# Minibinder substitutions against a Salinibacterium DUF4166 domain-containing protein

Target, the DUF4166 domain-containing protein from Salinibacterium: MTTSVYARALGDRFGMLHPELRRWFDSTTSVSGHGVFSEVGPRHRWLRPAFAAASRIGLLFAEQGRDVPFDVTMSPAGGNTVATRRVLHFATGSRVISDTTRVARGRLIDAHARGRLKVEMTPDVVDGALIVVSARARFMLGRCPCPVPSPRVQLRHAWDETREVHTIDVSVRVPVLGEVFGYRGHFVGPHA

Starting minibinder: SDEEEEEIDEKYKKLFKRAYKELKKEKDYELLAFFIFALYGKVSRKSLRKILKEVMGLTDEQVDELFKLIEKTGDGDLDAFDKAVELLKKILKQ

Co-folded model of the target and the binder:
Amino acid sequence: MTTSVYARALGDRFGMLHPELRRWFDSTTSVSGHGVFSEVGPRHRWLRPAFAAASRIGLLFAEQGRDVPFDVTMSPAGGNTVATRRVLHFATGSRVISDTTRVARGRLIDAHARGRLKVEMTPDVVDGALIVVSARARFMLGRCPCPVPSPRVQLRHAWDETREVHTIDVSVRVPVLGEVFGYRGHFVGPHA
Amino acid sequence: SDEEEEEIDEKYKKLFKRAYKELKKEKDYELLAFFIFALYGKVSRKSLRKILKEVMGLTDEQVDELFKLIEKTGDGDLDAFDKAVELLKKILKQ
Repeated sequence: MTTSVYARALGDRFGMLHPELRRWFDSTTSVSGHGVFSEVGPRHRWLRPAFAAASRIGLLFAEQGRDVPFDVTMSPAGGNTVATRRVLHFATGSRVISDTTRVARGRLIDAHARGRLKVEMTPDVVDGALIVVSARARFMLGRCPCPVPSPRVQLRHAWDETREVHTIDVSVRVPVLGEVFGYRGHFVGPHA
Repeated sequence: SDEEEEEIDEKYKKLFKRAYKELKKEKDYELLAFFIFALYGKVSRKSLRKILKEVMGLTDEQVDELFKLIEKTGDGDLDAFDKAVELLKKILKQ
């Protein structure tokens, strides 16, 4: 029996995840890992003002790098919520990124920017990997949601059998511009 | 073409006007600055100037200062973003 947010969102499909992904996502306690992002950050220099502004409101970041070490912790944060904390160790200093993910009626809802941005996400399983794709994004202006033109966020979390590591690939794509932000890398965990 | 650019400008003007109404009411100048910075990357400077003047009533001088702060922020000066927030506060004085 599972109590994880991802098990509730995926339902019967949770069992289709690779066993190592199930071990990571099925935990009822905190899990931690460490790894390296081979690349991370904004894809275009002219977008740096927007991503710098985003970092100031608690959304993403403007730092760009290759081979950036990181730590990740995923913790239960109430019955239908999991909190994820990432620490990225850029050469210029560490960056902490936090978000929460809540499950409701088979959907995942990520909260970013200290609750200012809510993103609805649809999870699926393809070839044992977790695929999560954004559907709808809203800025919460006081109590009024303001829908935004939706960037397409796609996360792929898989297991690399050869290297025995988790892989993670996140892309943010905007119509016409293509990929504007992303990160990809690998990590080991959970730690004992 | 000029006709396609005008349609895009009207689309973003309407979206920004809707967001601005709520952001001004909530006095969320940080998020307002973020939306302006995001538009800077999506529309031409000419188009953004028009939007800021028509929707927010900014002067050309105020828009010029804001654009300088956006460019400085993109160059890595995060204090410039804070200055942009303060500029918006002064303009909207609430």

All structures and binding outcomes here were computed, not measured.

## A19V + F35V

In the A19V + F35V variant, the binder's predicted hold on the target was far weaker. In the starting design, the first baseline, A19 in helix 1 had grazed target L141 and C146, and F35 in helix 2 had rested on target F139. The variant had no reliable pose, and the two valines' effects could not be separated.

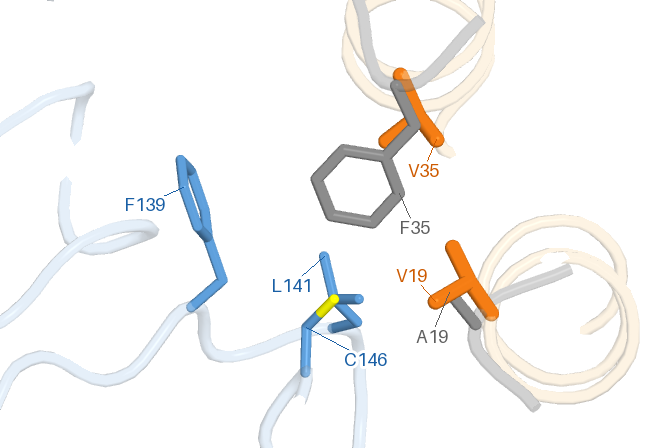
A19V + F35V near target F139, L141 and C146, with old side chains gray, new ones orange and target residues blue. Throughout, dashed lines are the polar contacts of just the one model drawn; only those that persist from model to model count as bonds in the text.

## A19G

The A19G variant was about level with the baseline in predicted binding. Glycine traded alanine's faint contacts for an equally faint one with target P147, while binder F35 picked up target V148. The alanine methyl apparently contributed little in this pose. The baseline stayed.

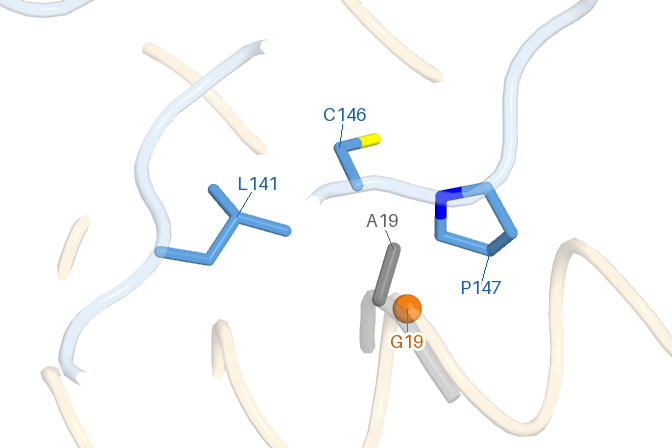
A19G with target L141, C146 and P147.

## F34L + K42M + G74L

What F34L + K42M + G74L did was sharply reduce predicted binding, leaving no dependable pose. Binder F34 had covered a hydrophobic patch of target A53, A54, I57 and F139, whereas K42 and G74 had only skimmed the target. Leucine may have been too small for that patch, but any of the three substitutions could have been responsible. None was kept.

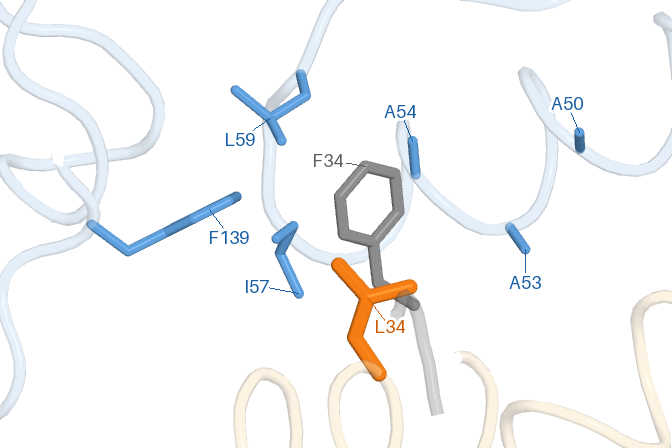
F34L with target A50, A53, A54, I57, L59 and F139.

## F34Q + K42M + L78W

The binder with F34Q + K42M + L78W was predicted to fall far short of the baseline, and it too lacked a credible pose. Glutamine put a polar amide in place of the ring on the hydrophobic patch, and tryptophan added bulk at a binder loop position that had touched target A52. Either could have hurt, as could K42M. The baseline stayed.

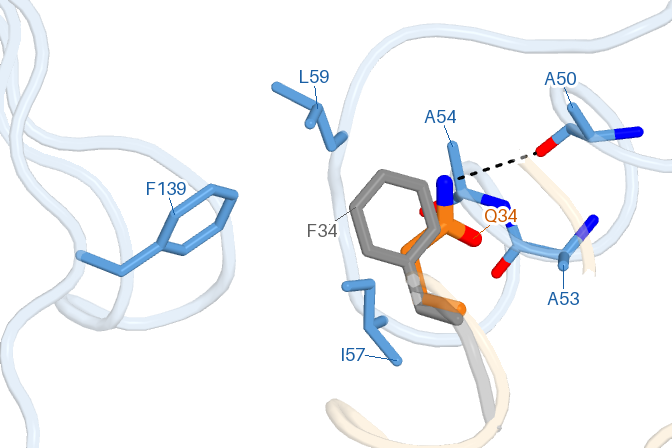
F34Q with target A50, A53, A54, I57, L59 and F139.

## E6D + K42F

E6D + K42F brought a large predicted improvement on the baseline. Binder position 6 in helix 1 made no lasting contact with either side chain. In helix 2, K42 had only brushed target V174, but F42 settled against both V174 and L177. An aromatic ring suits these nonpolar neighbours better than a charged lysine, making K42F the likelier cause, though it was not tested alone. This variant became the baseline.

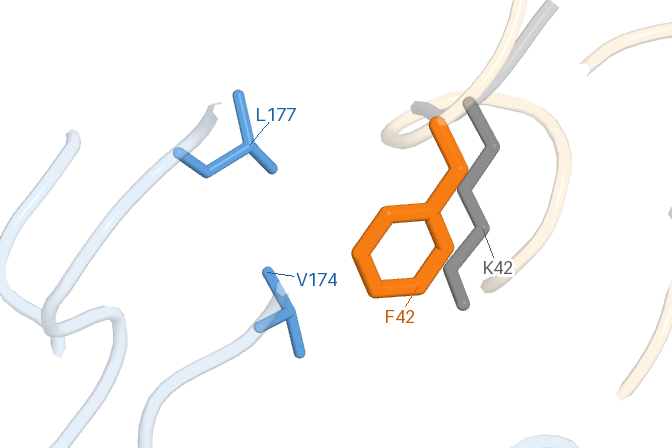
K42F with target V174 and L177.

## K27G + D28E + L78K

Benchmarked against the baseline, the K27G + D28E + L78K variant ranked higher for predicted binding. In the loop after binder helix 1, position 27 stayed off the target, while the longer E28 kept the salt bridge to target R116 and also reached M140. K78 gave up leucine's packing on target A52 and only grazed R56.

The pose shifted: binder E22 and L23 left target L141, R18 and A19 met P145, and E22 met R143. Glycine's flexibility and glutamate's reach may have allowed this, but neither was isolated. All three substitutions were carried forward.

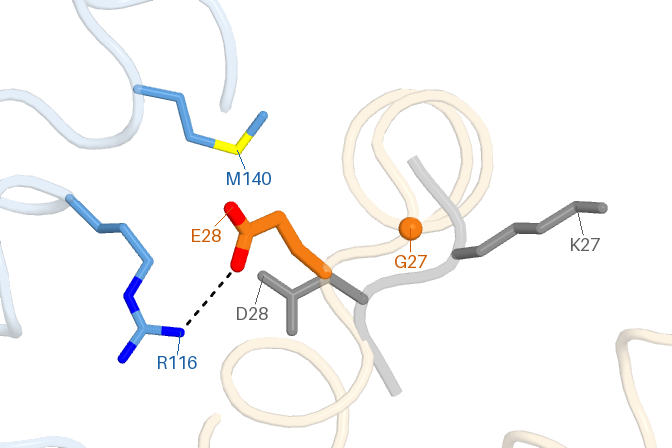
D28E and K27G with target R116 and M140.

## A19K + F81H

With A19K + F81H, the modelled hold on the target was far weaker. K19 exchanged alanine's packing on target P145 and P147 for contact with L141 and hydrogen bonds to the L141 and C144 backbone. In binder helix 5, H81 kept target A53 and R56 but lost I57. The pose moved, breaking the salt bridge from binder E22 to target R143. The new hydrogen bonds apparently did not compensate, and the variant was dropped.

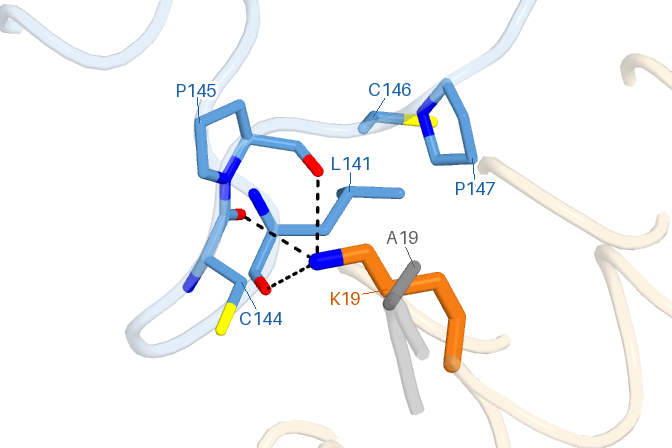
A19K with target L141, C144, P145, C146 and P147.

## E26M + F35I + F81Q

The E26M + F35I + F81Q variant was a far weaker predicted binder than the baseline. M26 in helix 1 kept target M140 and added R143. However, I35 retained only P147 of the phenylalanine's target partners F139, C144 and P147, and Q81 lost target A53 and I57 while hydrogen bonding to the A52 backbone. Removing two rings probably cost too much nonpolar packing. The baseline stayed.

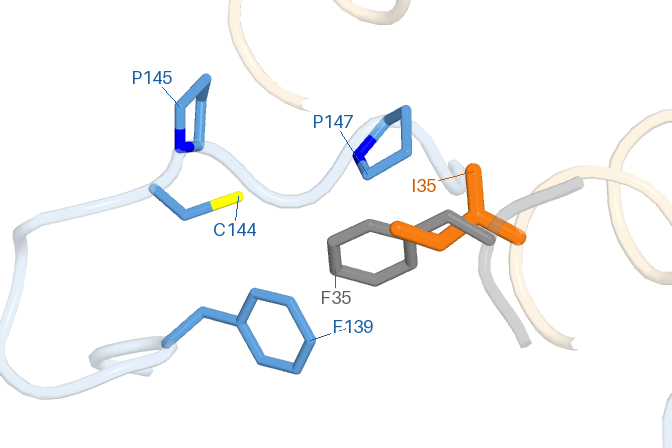
F35I with target F139, C144, P145 and P147.

## R18F

R18F reduced predicted binding. The arginine in binder helix 1 had lain against target P145, whereas phenylalanine sat on C146. Binder Y12, A19 and E22 lost their packing on target P149, P145 and R143, respectively, and E22 and L23 returned to L141. The ring seemed to favor a poorer seating of the helix, so R18 was retained.

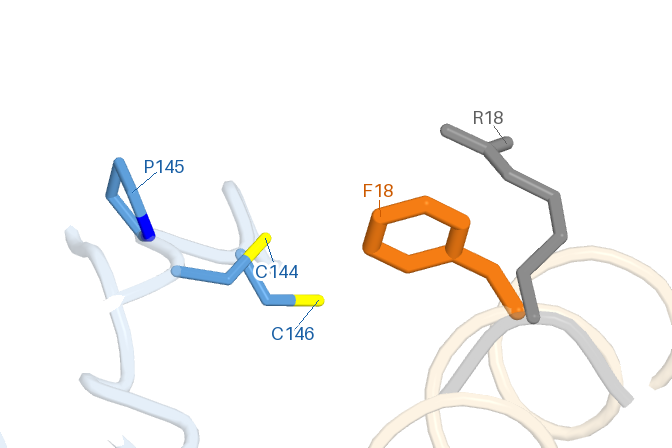
R18F with target C144, P145 and C146.

## F35K

The binder with F35K underperformed the baseline by a wide margin in the prediction. Lysine still touched target F139 but lost C144 and P147. Salt bridges from binder E22 to target R143 and from binder E28 to target R116 also disappeared. This single substitution showed that position 35 mattered, probably because a broad, uncharged ring fits the nonpolar surface there. F35 was retained.

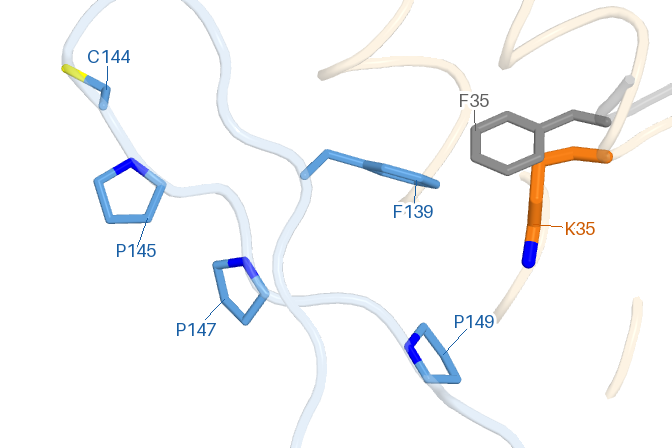
F35K with target F139, C144, P145, P147 and P149.

## F34Y + F37Q

F34Y + F37Q was a large predicted regression from the baseline, with no trustworthy pose. In binder helix 2, F34 had covered target A53, A54 and I57, and F37 had covered P49 and A53. Both substitutions brought polar groups to this nonpolar face, a plausible cause that could not be pinned on either one. The baseline stayed.

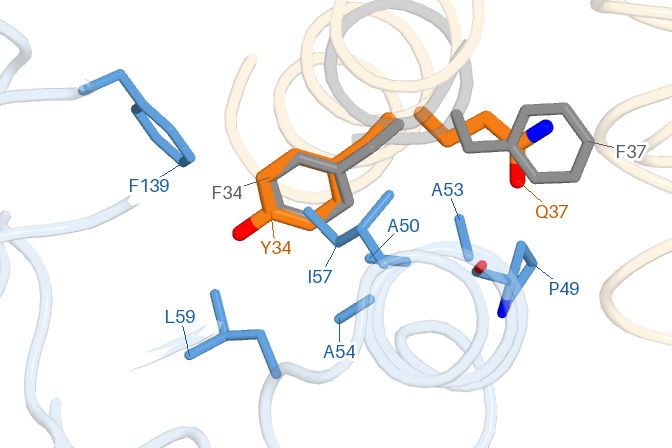
F34Y + F37Q with target P49, A50, A53, A54, I57, L59 and F139.

## F35L + A38V + G74A

Set against the baseline, the F35L + A38V + G74A variant ranked far lower for predicted binding. V38 in helix 2 packed more closely on target A50 and V148, and A74 in helix 4 on target P49. L35 kept target P147 but traded F139 and C144 for L141, while binder R18 and A19 left target P145. The added packing may not have offset losing the ring, or may itself have crowded the interface. Nothing was kept.

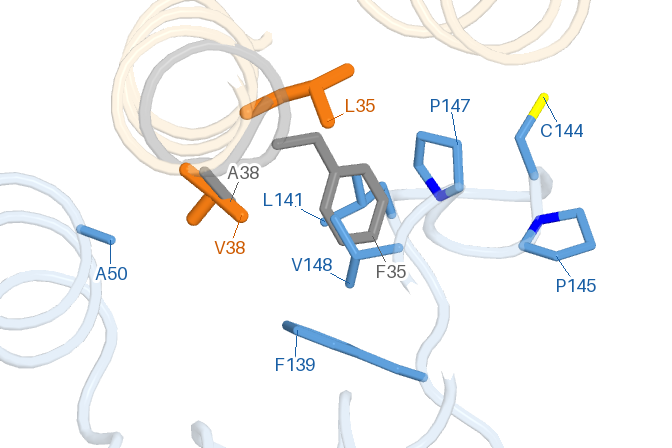
F35L and A38V with target A50, F139, L141, C144, P145, P147 and V148.

## E26F + L39W

In the E26F + L39W variant, the predicted grip on the target was much weaker. Binder E26 had touched target M140, and L39 in helix 2 had touched target V148, but neither aromatic replacement found a stable contact. Helix 1 also lost its packing on target P145 and R143. The larger side chains apparently did not fit, and the baseline stayed.

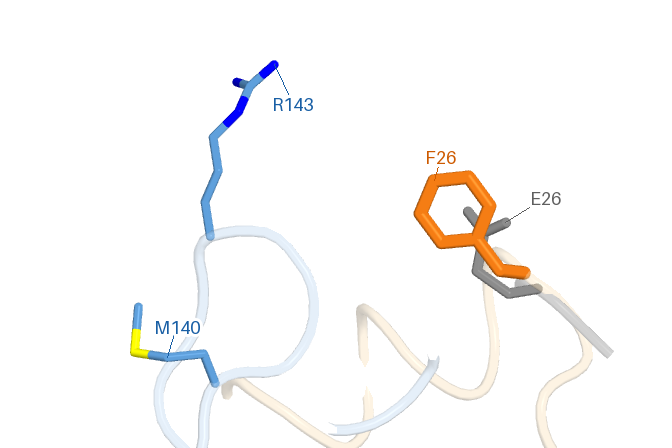
E26F with target M140 and R143.

## L48A

The L48A variant was a stronger predicted binder than the baseline. Neither leucine nor alanine at this position in binder helix 3 made lasting contact with the target. Elsewhere, binder L15 gained target V148 and L23 gained M140, although E28 lost its salt bridge to target R116 and R18 approached the like-charged target R138. The contacts did not clearly explain the gain, which may have come from repacking within the binder. This variant became the baseline.

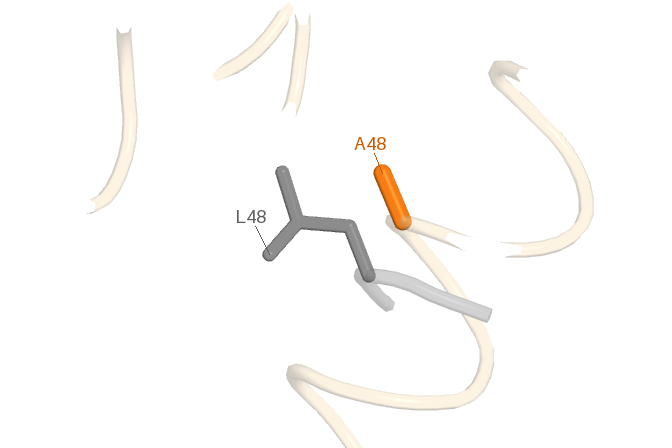
L48A, with no target residue close enough to be drawn.

## E26T + L31F + F35P

The effect of E26T + L31F + F35P was to lower predicted binding. The short T26 lost target M140 and the salt bridge that glutamate now made with R143. In binder helix 2, F31 exchanged target I57, R116 and F139 for L141. P35 kept only C144 from the ring's contacts with target F139 and C144 through P147, and proline may also have strained the helix. The baseline stayed.

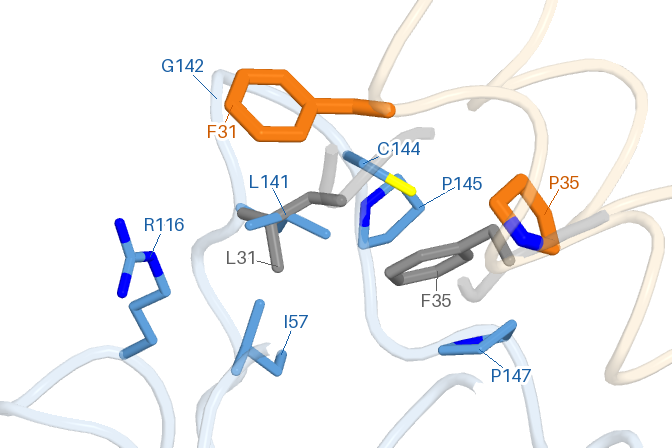
F35P and L31F with target I57, R116, L141, G142, C144, P145 and P147.

## A19I + E26F

The binder with A19I + E26F trailed the baseline in predicted binding. I19 lost alanine's contact with target P145, and F26 replaced the M140 contact and R143 salt bridge with packing on target L141 and C144. The pose shifted, pulling binder Y12 off target V148 and P149. Extra bulk along helix 1 may have unseated it. Neither substitution was kept.

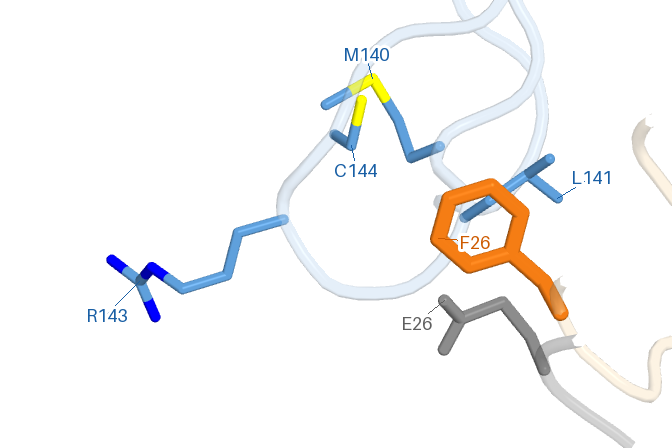
E26F with target M140, L141, R143 and C144.

## A19E + F34Y

A19E + F34Y was a predicted step down from the baseline. E19 made no lasting contact, and binder L15 and R18 also left target P145. Y34 kept target A53, A54, I57 and P147 but lacked the F139 contact that phenylalanine made in this baseline. Either the charge at 19 or the hydroxyl at 34 could have been at fault. The baseline stayed.

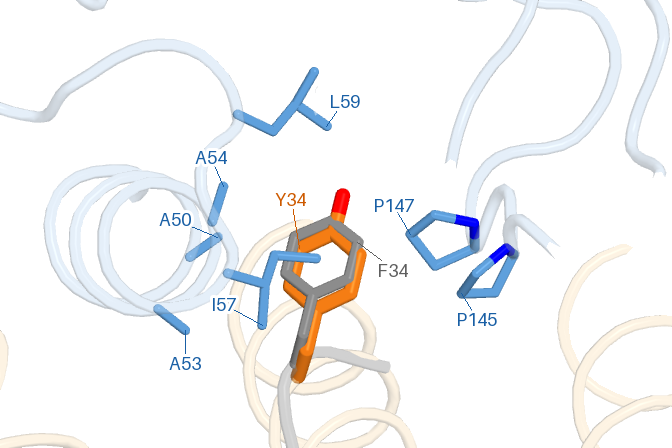
F34Y with target A50, A53, A54, I57, L59, P145 and P147.

## Final design

The best design carried E6D + K27G + D28E + K42F + L48A + L78K. It was predicted to bind far better than the start, with a confidently modelled interface.

Final sequence: SDEEEDEIDEKYKKLFKRAYKELKKEGEYELLAFFIFALYGFVSRKSARKILKEVMGLTDEQVDELFKLIEKTGDGDKDAFDKAVELLKKILKQ

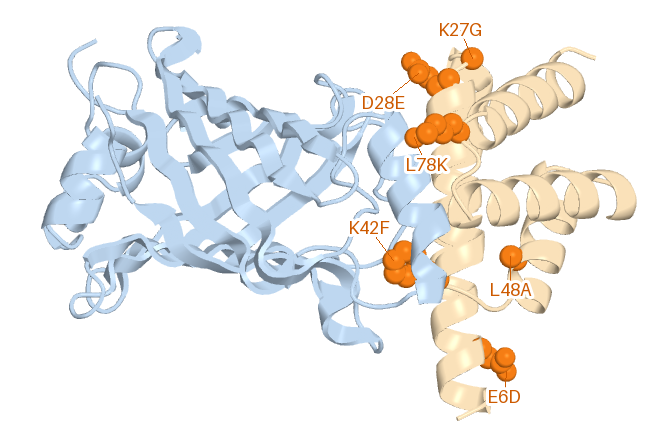
The final complex, with the target pale blue, the binder pale orange and side chains that differ from the start as orange spheres.

## What the predictions favored

The predictions favored a hydrophobic, phenylalanine-rich face on binder helix 2. F34 and F37 covered the target helix around P49 to I57, L31 reached target I57 and F139, and F35 lay on target F139 and C144 through P147. F42 met target L47, V148, L177 and V180, and F81 in helix 5 added packing on target A53 and R56. Every variant that replaced F34, F35, F37 or F81 fared worse, although only F35 was replaced alone.

Along helix 1, the predictions favored Y12, L15, R18 and a small residue at 19 against the target's proline-rich stretch from P145 to P149. Acidic binder residues suited the surrounding target arginines: E22 and E26 paired with R143, E30 with R114 and R116, and D82 with R56.

The changes to avoid were lysine at binder position 35 and phenylalanine at 18 and, on evidence from combined substitutions, smaller or more polar replacements for the interface rings, anything larger than alanine at 19, and loss of the glutamate at 26.